# Minibinder substitutions against a Streptomyces NIPSNAP family protein

The target is a NIPSNAP family protein from Streptomyces.

Target sequence: MITIHLTYEIDPYKLADFEEYGRRWVRLVNRFGGTHHGYFLPGEGDSDIAYALFSFGSFAEYERYRNASFEDPECQAAFELARTTRCIRRHERRFLKPLDAGM

Starting binder: GEIEAFREMKDLFLADAKKKGASPEVIQYIENFYDGLIKEYNGGVDMKPFAEFIETLEKDFGMDISIKTAQAYMRIMDDMQGPNPP

Computed backbone of the complex, before any changes:
Amino acid sequence: MITIHLTYEIDPYKLADFEEYGRRWVRLVNRFGGTHHGYFLPGEGDSDIAYALFSFGSFAEYERYRNASFEDPECQAAFELARTTRCIRRHERRFLKPLDAGM
Amino acid sequence: GEIEAFREMKDLFLADAKKKGASPEVIQYIENFYDGLIKEYNGGVDMKPFAEFIETLEKDFGMDISIKTAQAYMRIMDDMQGPNPP
């Protein structure tokens, strides 16, 4: 099991576009066999930082998802949404080991 | 460029495999995969072979690819590609 942690720097004037991006990727990650844990939007504090977390059973499963996404029409539309709105200024991806706590 | 990225990825996986005491067969597979990509590079990058490479290491060879290696690999992949999924 591997967990993917995303930190996003977003344009706060385009928060609605980022929300749509996040709603799409929750569905898409789940469709490709991942488990999405949610997007976490700016509340109090920084106005332009958001997070997301999801997991796959292995690094190979994550890489297969990523590869398949390049040919998937819904993923392509989500790439285009990010490109045209420029709601995401930059992002950082980190891989984490989930704690095995029987959850 | 892509040739430099392939060499960097080759070095990452070789270092991880050697640290884990991987067999000569695993070492040779990693070398052959990346040397083949470099030899046949034609200006484009097909991502499908990389997913198969990772699966072969984990499932066929039982190599537990380190988080450090996975992180560095994805940084290189992000630099080589345009839009990427999360």

All structures and rankings here are computed predictions, and none has been tested by experiment.

1. M77H replaces a methionine in the binder's helix 4 that rests against target R66. The mutant ranks worse than the start, which remains the working design. The histidine only grazes target E63, and binder A51 loses its contact with that residue. A short, polar ring is probably a poor stand-in for a flexible chain lying along the arginine.

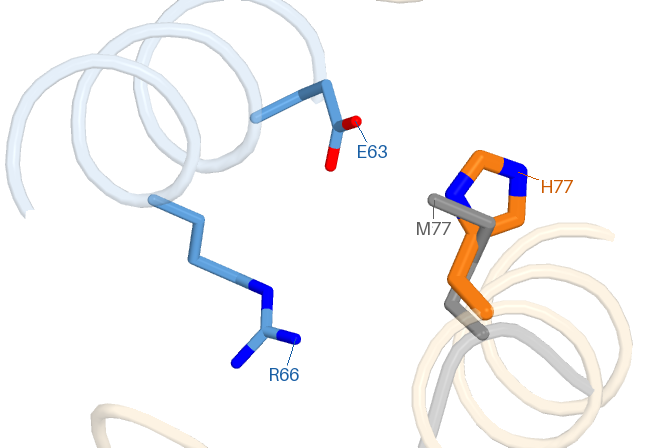
M77H beside target E63 and R66, with the old side chain in gray, the new one in orange and target residues in blue. In every panel, a dashed line is a polar contact in that particular model; the text follows the consensus of the predictions, so the two can differ.

2. A70F enlarges a helix 4 alanine that touches target F59 and F95. This ranks better and becomes the working design. The phenylalanine keeps those partners and also reaches target Y62, while binder Y73 and M74 give up their contacts with target F59. The ring likely fills an aromatic hollow that a methyl group leaves partly empty.

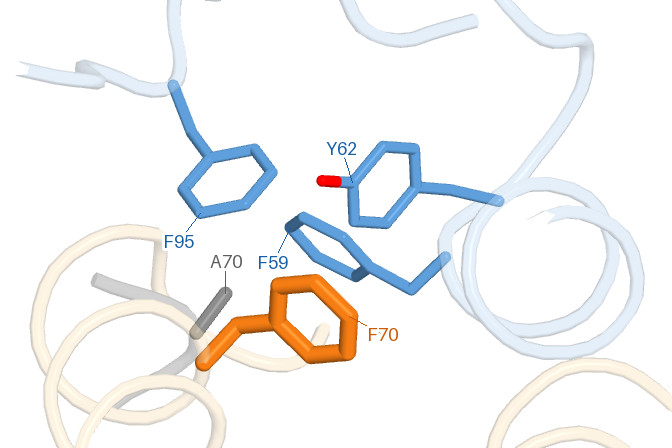
A70F among target F59, Y62 and F95.

3. P86Q changes the binder's C-terminal proline, which sits against target W25 and F54 and makes backbone hydrogen bonds to Y62 and Y65. The ranking is about the same, so proline stays. Glutamine lies against target W25 and Y65, hydrogen bonds to Y65, and bonds through its backbone to Y8, Y21 and Y39. The tail seems to trade one set of interactions for another of similar worth.

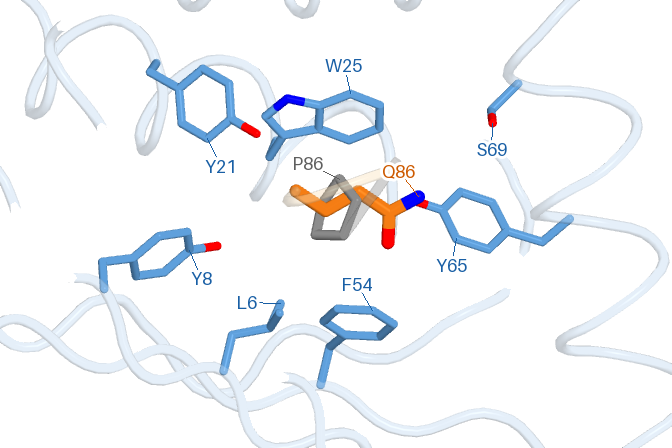
P86Q with target L6, Y8, Y21, W25, F54 and Y65.

4. I65W/N84D alters the loop isoleucine that touches target F59 and the tail asparagine that hydrogen bonds to target R66. The pair ranks worse and is dropped. Tryptophan finds no partner beyond F59, and aspartate bonds to target H91 instead of R66. Extra bulk in the loop or a new charge in the tail could be responsible, but this mutant cannot separate them.

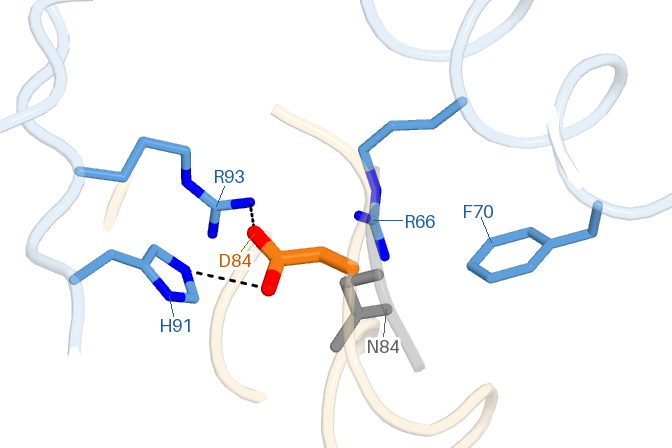
N84D with target R66, F70, H91 and R93.

5. E55L/I67V replaces a helix 3 glutamate salt-bridged to target R64 and a helix 4 isoleucine that meets target F59, F95, L96 and K97. Little changes in the ranking, and neither substitution is kept. Leucine settles against target A60, while valine retains F95 and K97. Either the lost contacts matter little or the new nonpolar one makes up for them.

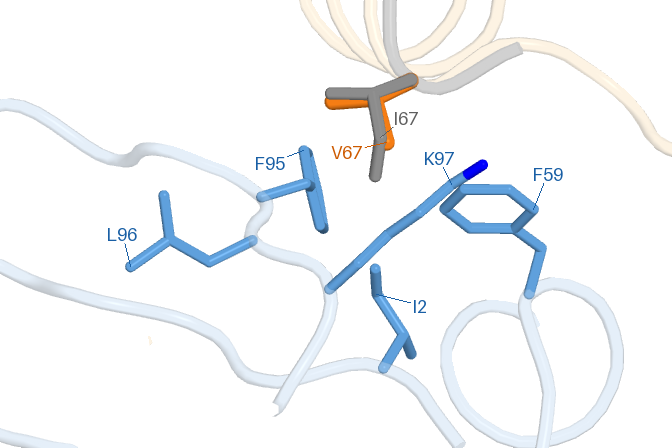
I67V with target I2, F59, F95, L96 and K97.

6. M47L/E52D falls in helix 3, where the methionine's backbone hydrogen bonds to target N67 and the glutamate hardly reaches target R64. The mutant ranks better, and both substitutions enter the working design. Leucine keeps the backbone bond and nestles against target N67 and F70, and aspartate forms a salt bridge with R64. Binder A51 also gains contact with that arginine. Closer packing and charge pairing may both help, though neither is tested alone.

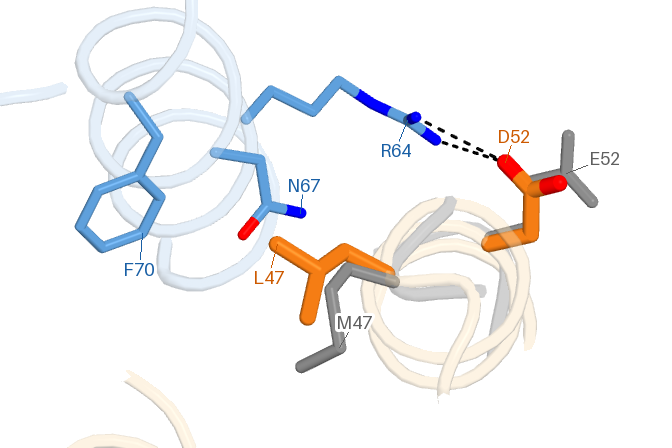
M47L/E52D with target R64, N67 and F70.

7. D78G removes a helix 4 side chain that forms salt bridges with target R66 and R93. It ranks worse, and the aspartate stays. Glycine has no lasting contact with the target, and the backbone bond from binder M77 to target R66 also goes. The likely cost is the loss of a polar partner for these arginines, perhaps compounded by glycine's tendency to loosen a helix.

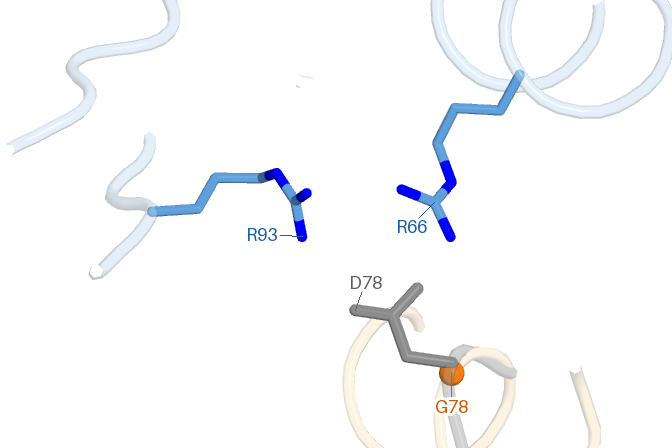
D78G beside target R66 and R93.

8. Q71N/N84H shortens a helix 4 glutamine lying on target F95 and replaces the tail asparagine bonded to target R66. Together they rank worse and are set aside. The new asparagine stays on F95 and hydrogen bonds to its backbone, while histidine leaves R66 for target F70. Binder D64 gains a salt bridge to target K97. With gains alongside the loss, the contacts do not clearly explain the drop.

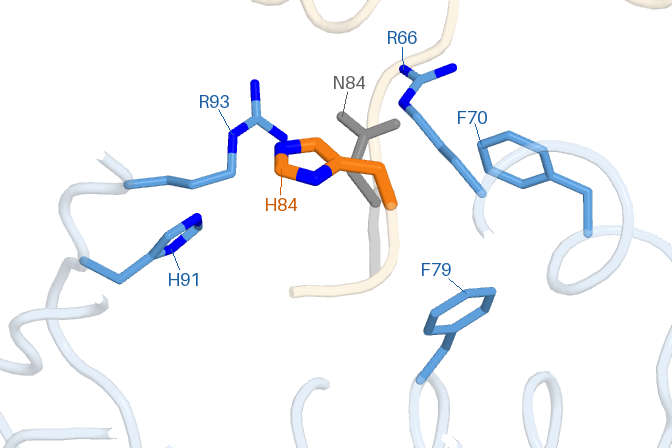
N84H with target R66, F70, F79, H91 and R93.

9. P85T replaces a tail proline surrounded by target W25, Y65, R66, S69, F70 and F79. The mutant ranks about level with the working design and is not adopted. Threonine keeps all those neighbors except target F70 and adds a hydrogen bond to S69, while binder N84 loses its bond to target R66. The site appears to accept another compact side chain in place of the proline ring.

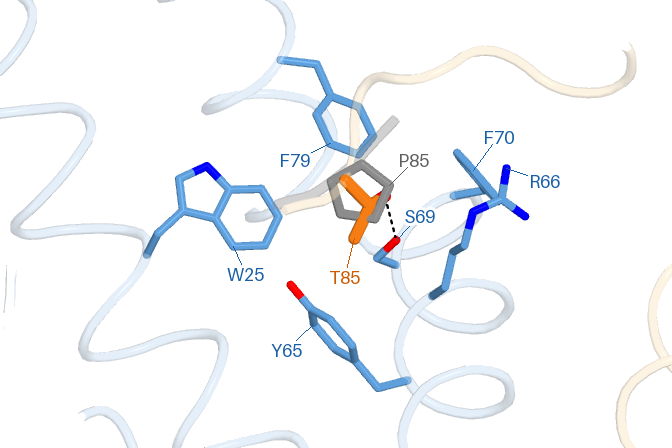
P85T among target W25, Y65, R66, S69, F70 and F79.

10. F50I/D78N changes a helix 3 phenylalanine that only brushes target E63 and the aspartate paired with target R66 and R93. The ranking holds steady, and the working design is unchanged. Isoleucine makes no stable target contact, and asparagine hydrogen bonds to R93. Binder L47 loses its target contacts as binder K48 picks up target N67 and a salt bridge to E71. Set beside D78G, this suggests that a neutral polar group can serve at position 78, although the shifts along helix 3 could mask a cost.

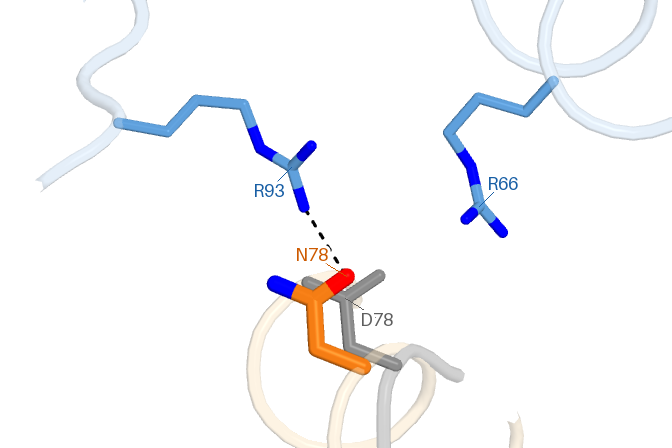
D78N beside target R66 and R93.

11. I67P/R75D acts on helix 4, where the isoleucine now contacts target I2, F95 and L96 and the arginine skims target R93. This mutant ranks better, so both substitutions are carried forward. Proline fits against target F59, F95 and K97, aspartate forms a salt bridge with R93, and binder D64 pairs with target K97. Turning a like charge near R93 into an opposite one is a plausible gain, and proline is often comfortable near the start of a helix. Their separate shares are unknown.

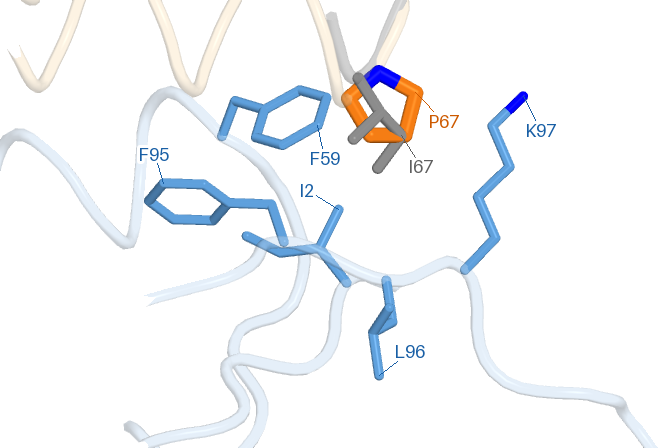
I67P with target I2, F59, F95, L96 and K97.

12. I54L/Q71N swaps a helix 3 isoleucine seated on target F59 and A60, along with the glutamine that touches target F95 and now bonds to the backbone of R93. The result is a worse rank, and neither is retained. Leucine contacts target A60 and E63 but not F59, and asparagine keeps only F95. Binder P67 also loses target F59. Poorer coverage of that ring is a reasonable explanation, though I54L is not tested by itself.

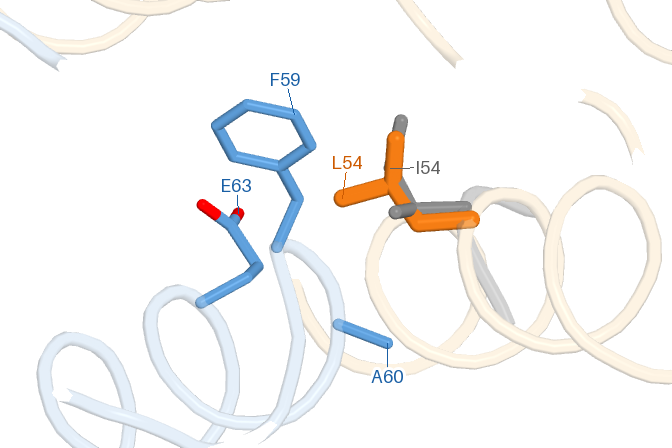
I54L with target F59, A60 and E63.

13. Q71N/P86Q changes the same glutamine, with its contacts to target R93 and F95, and the terminal proline, which lies on target L6, W25 and F54 and makes a backbone bond to Y65. The mutant ranks about the same and is not kept. Asparagine hydrogen bonds to R93 and stays on F95. The terminal glutamine again engages target W25 and Y65, with backbone bonds to Y8, Y21 and Y39. Both sites seem to find comparable replacements for what they lose.

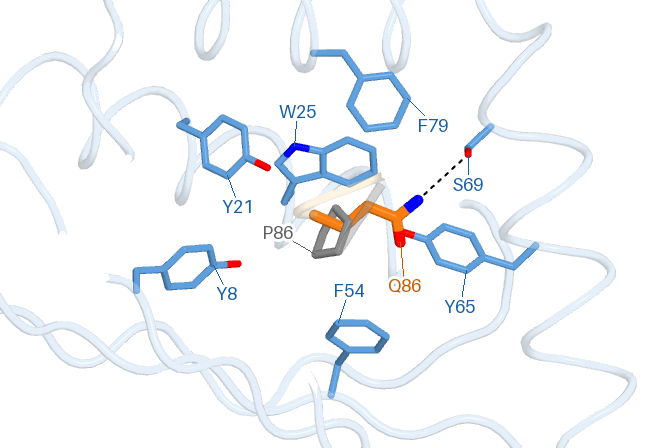
P86Q with target Y8, Y21, W25, F54, Y65 and F79.

14. N84H, on its own, replaces the tail asparagine that hydrogen bonds to target R66. The ranking scarcely moves, and asparagine remains. Histidine leans on target F70 instead, and binder P83 loses touch with target F79. The bond to R66 therefore looks dispensable in this working design, which makes its loss a doubtful explanation for mutants 4 and 8.

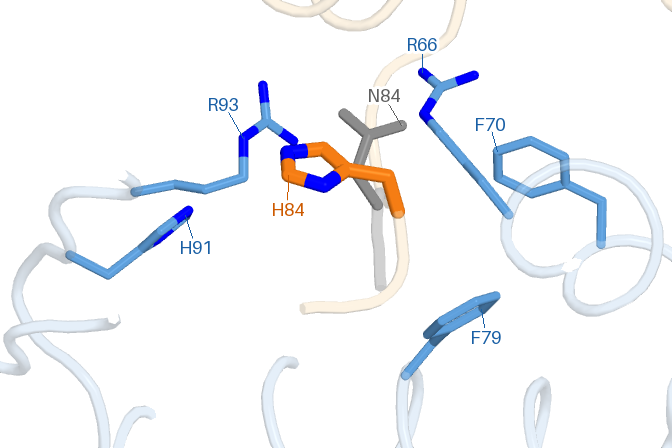
N84H near target R66, F70, F79, H91 and R93.

15. E58D/Q81L shortens a helix 3 glutamate that touches target F59 and hydrogen bonds to the backbone of F59 and A60, and replaces a tail glutamine resting on target F70. The pair ranks worse and is discarded. Leucine keeps the contact with target F70, but aspartate loses the backbone bonds and only grazes target S58. The shorter acid probably cannot span the gap, although a cost from Q81L cannot be excluded.

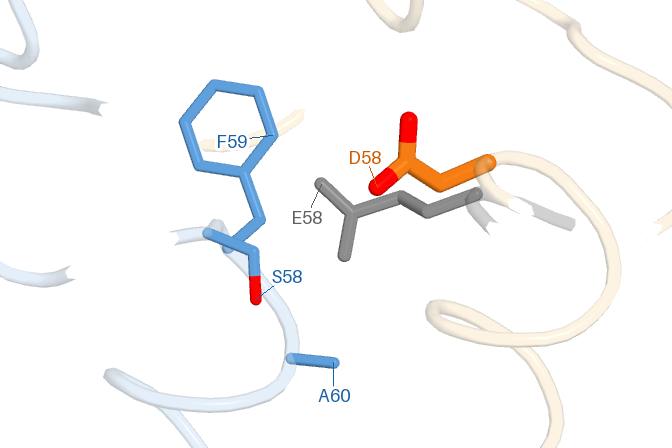
E58D with target S58, F59 and A60.

16. F50Y/F70M replaces binder F50, in marginal contact with target E63, and binder F70, set among target F59, Y62 and F95. The mutant ranks far worse, and both phenylalanines stay. Tyrosine has no steady target partner, and methionine keeps F59 and F95 but misses Y62. Binder A51 loses target E63 and R64, and binder D64 loses its salt bridge. Given the gain from A70F, removing that ring is the likelier cause, but the added hydroxyl at position 50 might also disturb the binder's own packing.

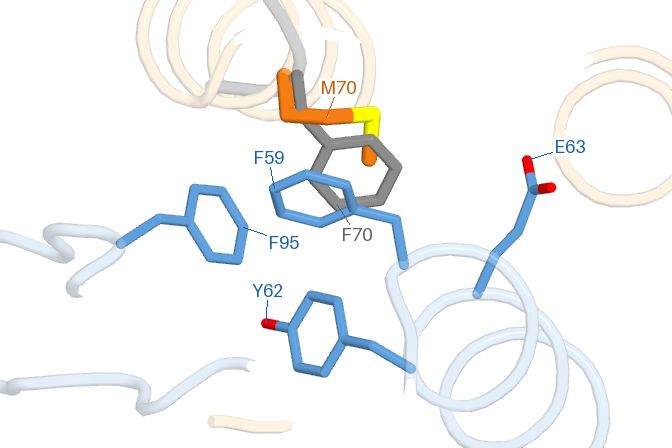
F70M with target F59, Y62, E63 and F95.

17. P83S/P86Q replaces a tail proline that touches target F79 and the terminal one, which meets target L6, W25, F54 and Y65. No real change in rank follows, so the prolines are retained. Serine hydrogen bonds to target H91. Glutamine lies against target W25, Y65 and F79 and again makes backbone bonds to Y8, Y21 and Y39. The tail appears to have several similarly acceptable arrangements.

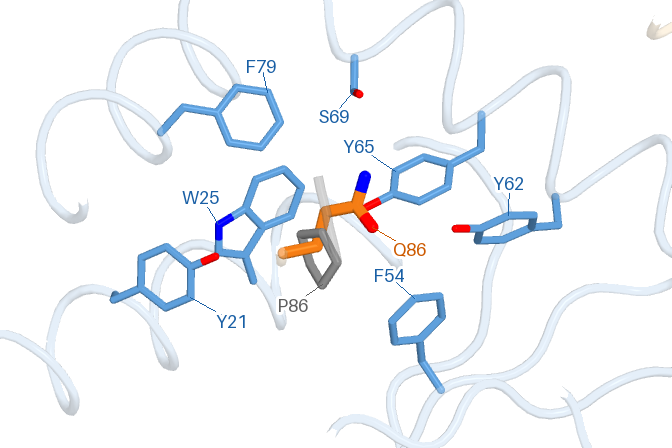
P86Q with target Y21, W25, F54, Y62, Y65 and F79.

18. Q71N alone shortens the glutamine that lies on target F95 and bonds to the backbone of R93. It ranks on a par with the working design, which keeps glutamine. Asparagine holds the F95 contact and loses the hydrogen bond, suggesting that this bond adds little. The drop in mutant 12 thus more likely comes from I54L or from the combination.

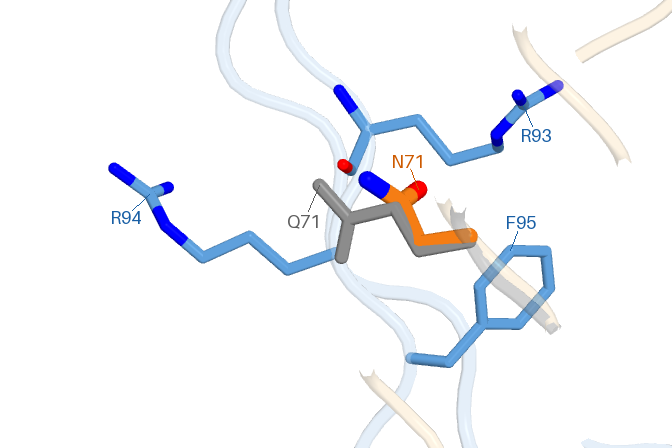
Q71N with target R93, R94 and F95.

The best design is mutant 11, which carries M47L/E52D/I67P/A70F/R75D. It ranks far better than the start, and its interface is predicted with confidence.

Final binder: GEIEAFREMKDLFLADAKKKGASPEVIQYIENFYDGLIKEYNGGVDLKPFADFIETLEKDFGMDISPKTFQAYMDIMDDMQGPNPP

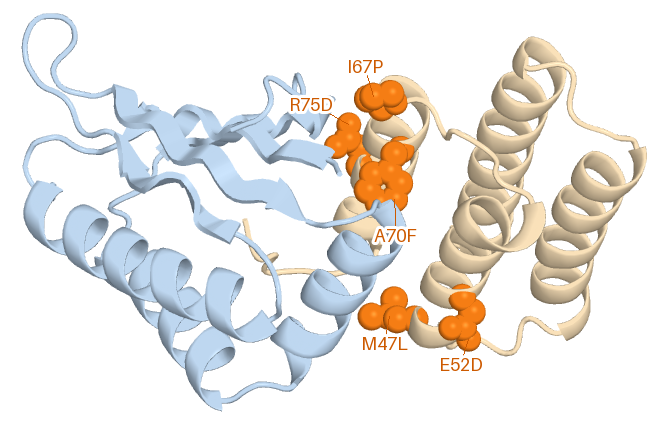
The final complex, with the target in pale blue, the binder in pale orange and the side chains that differ from the start as orange spheres.

The predictions favor a binder that covers the target's aromatic patch of F59, Y62 and F95. Phenylalanine at binder position 70 has the clearest support, since A70F is the only substitution that improves the ranking alone. Nearby, binder I54 covers target F59, and binder E58 is long enough to reach the backbone of target F59 and A60. The evidence for both comes from paired substitutions.

Around that patch, the predictions favor acidic partners for the target's arginines: binder D52 for target R64, binder D75 for target R93, and binder D78 for target R66 and R93, though asparagine may serve at 78. Binder L47 and P67 supply nonpolar contacts, and share the credit with D52 and D75 respectively. Binder positions 55, 71 and 83 to 86 each tolerate some change without gain, but tolerance may depend on context: Q71N and N84H are neutral singly in the final design, yet rank worse together in an earlier one.

The changes to avoid in the binder are histidine for M77, glycine for D78 and, most probably, loss of the ring at 70. The pairs I65W/N84D, I54L/Q71N and E58D/Q81L are also disfavored, and the last two suggest that even conservative substitutions can be costly beside target F59.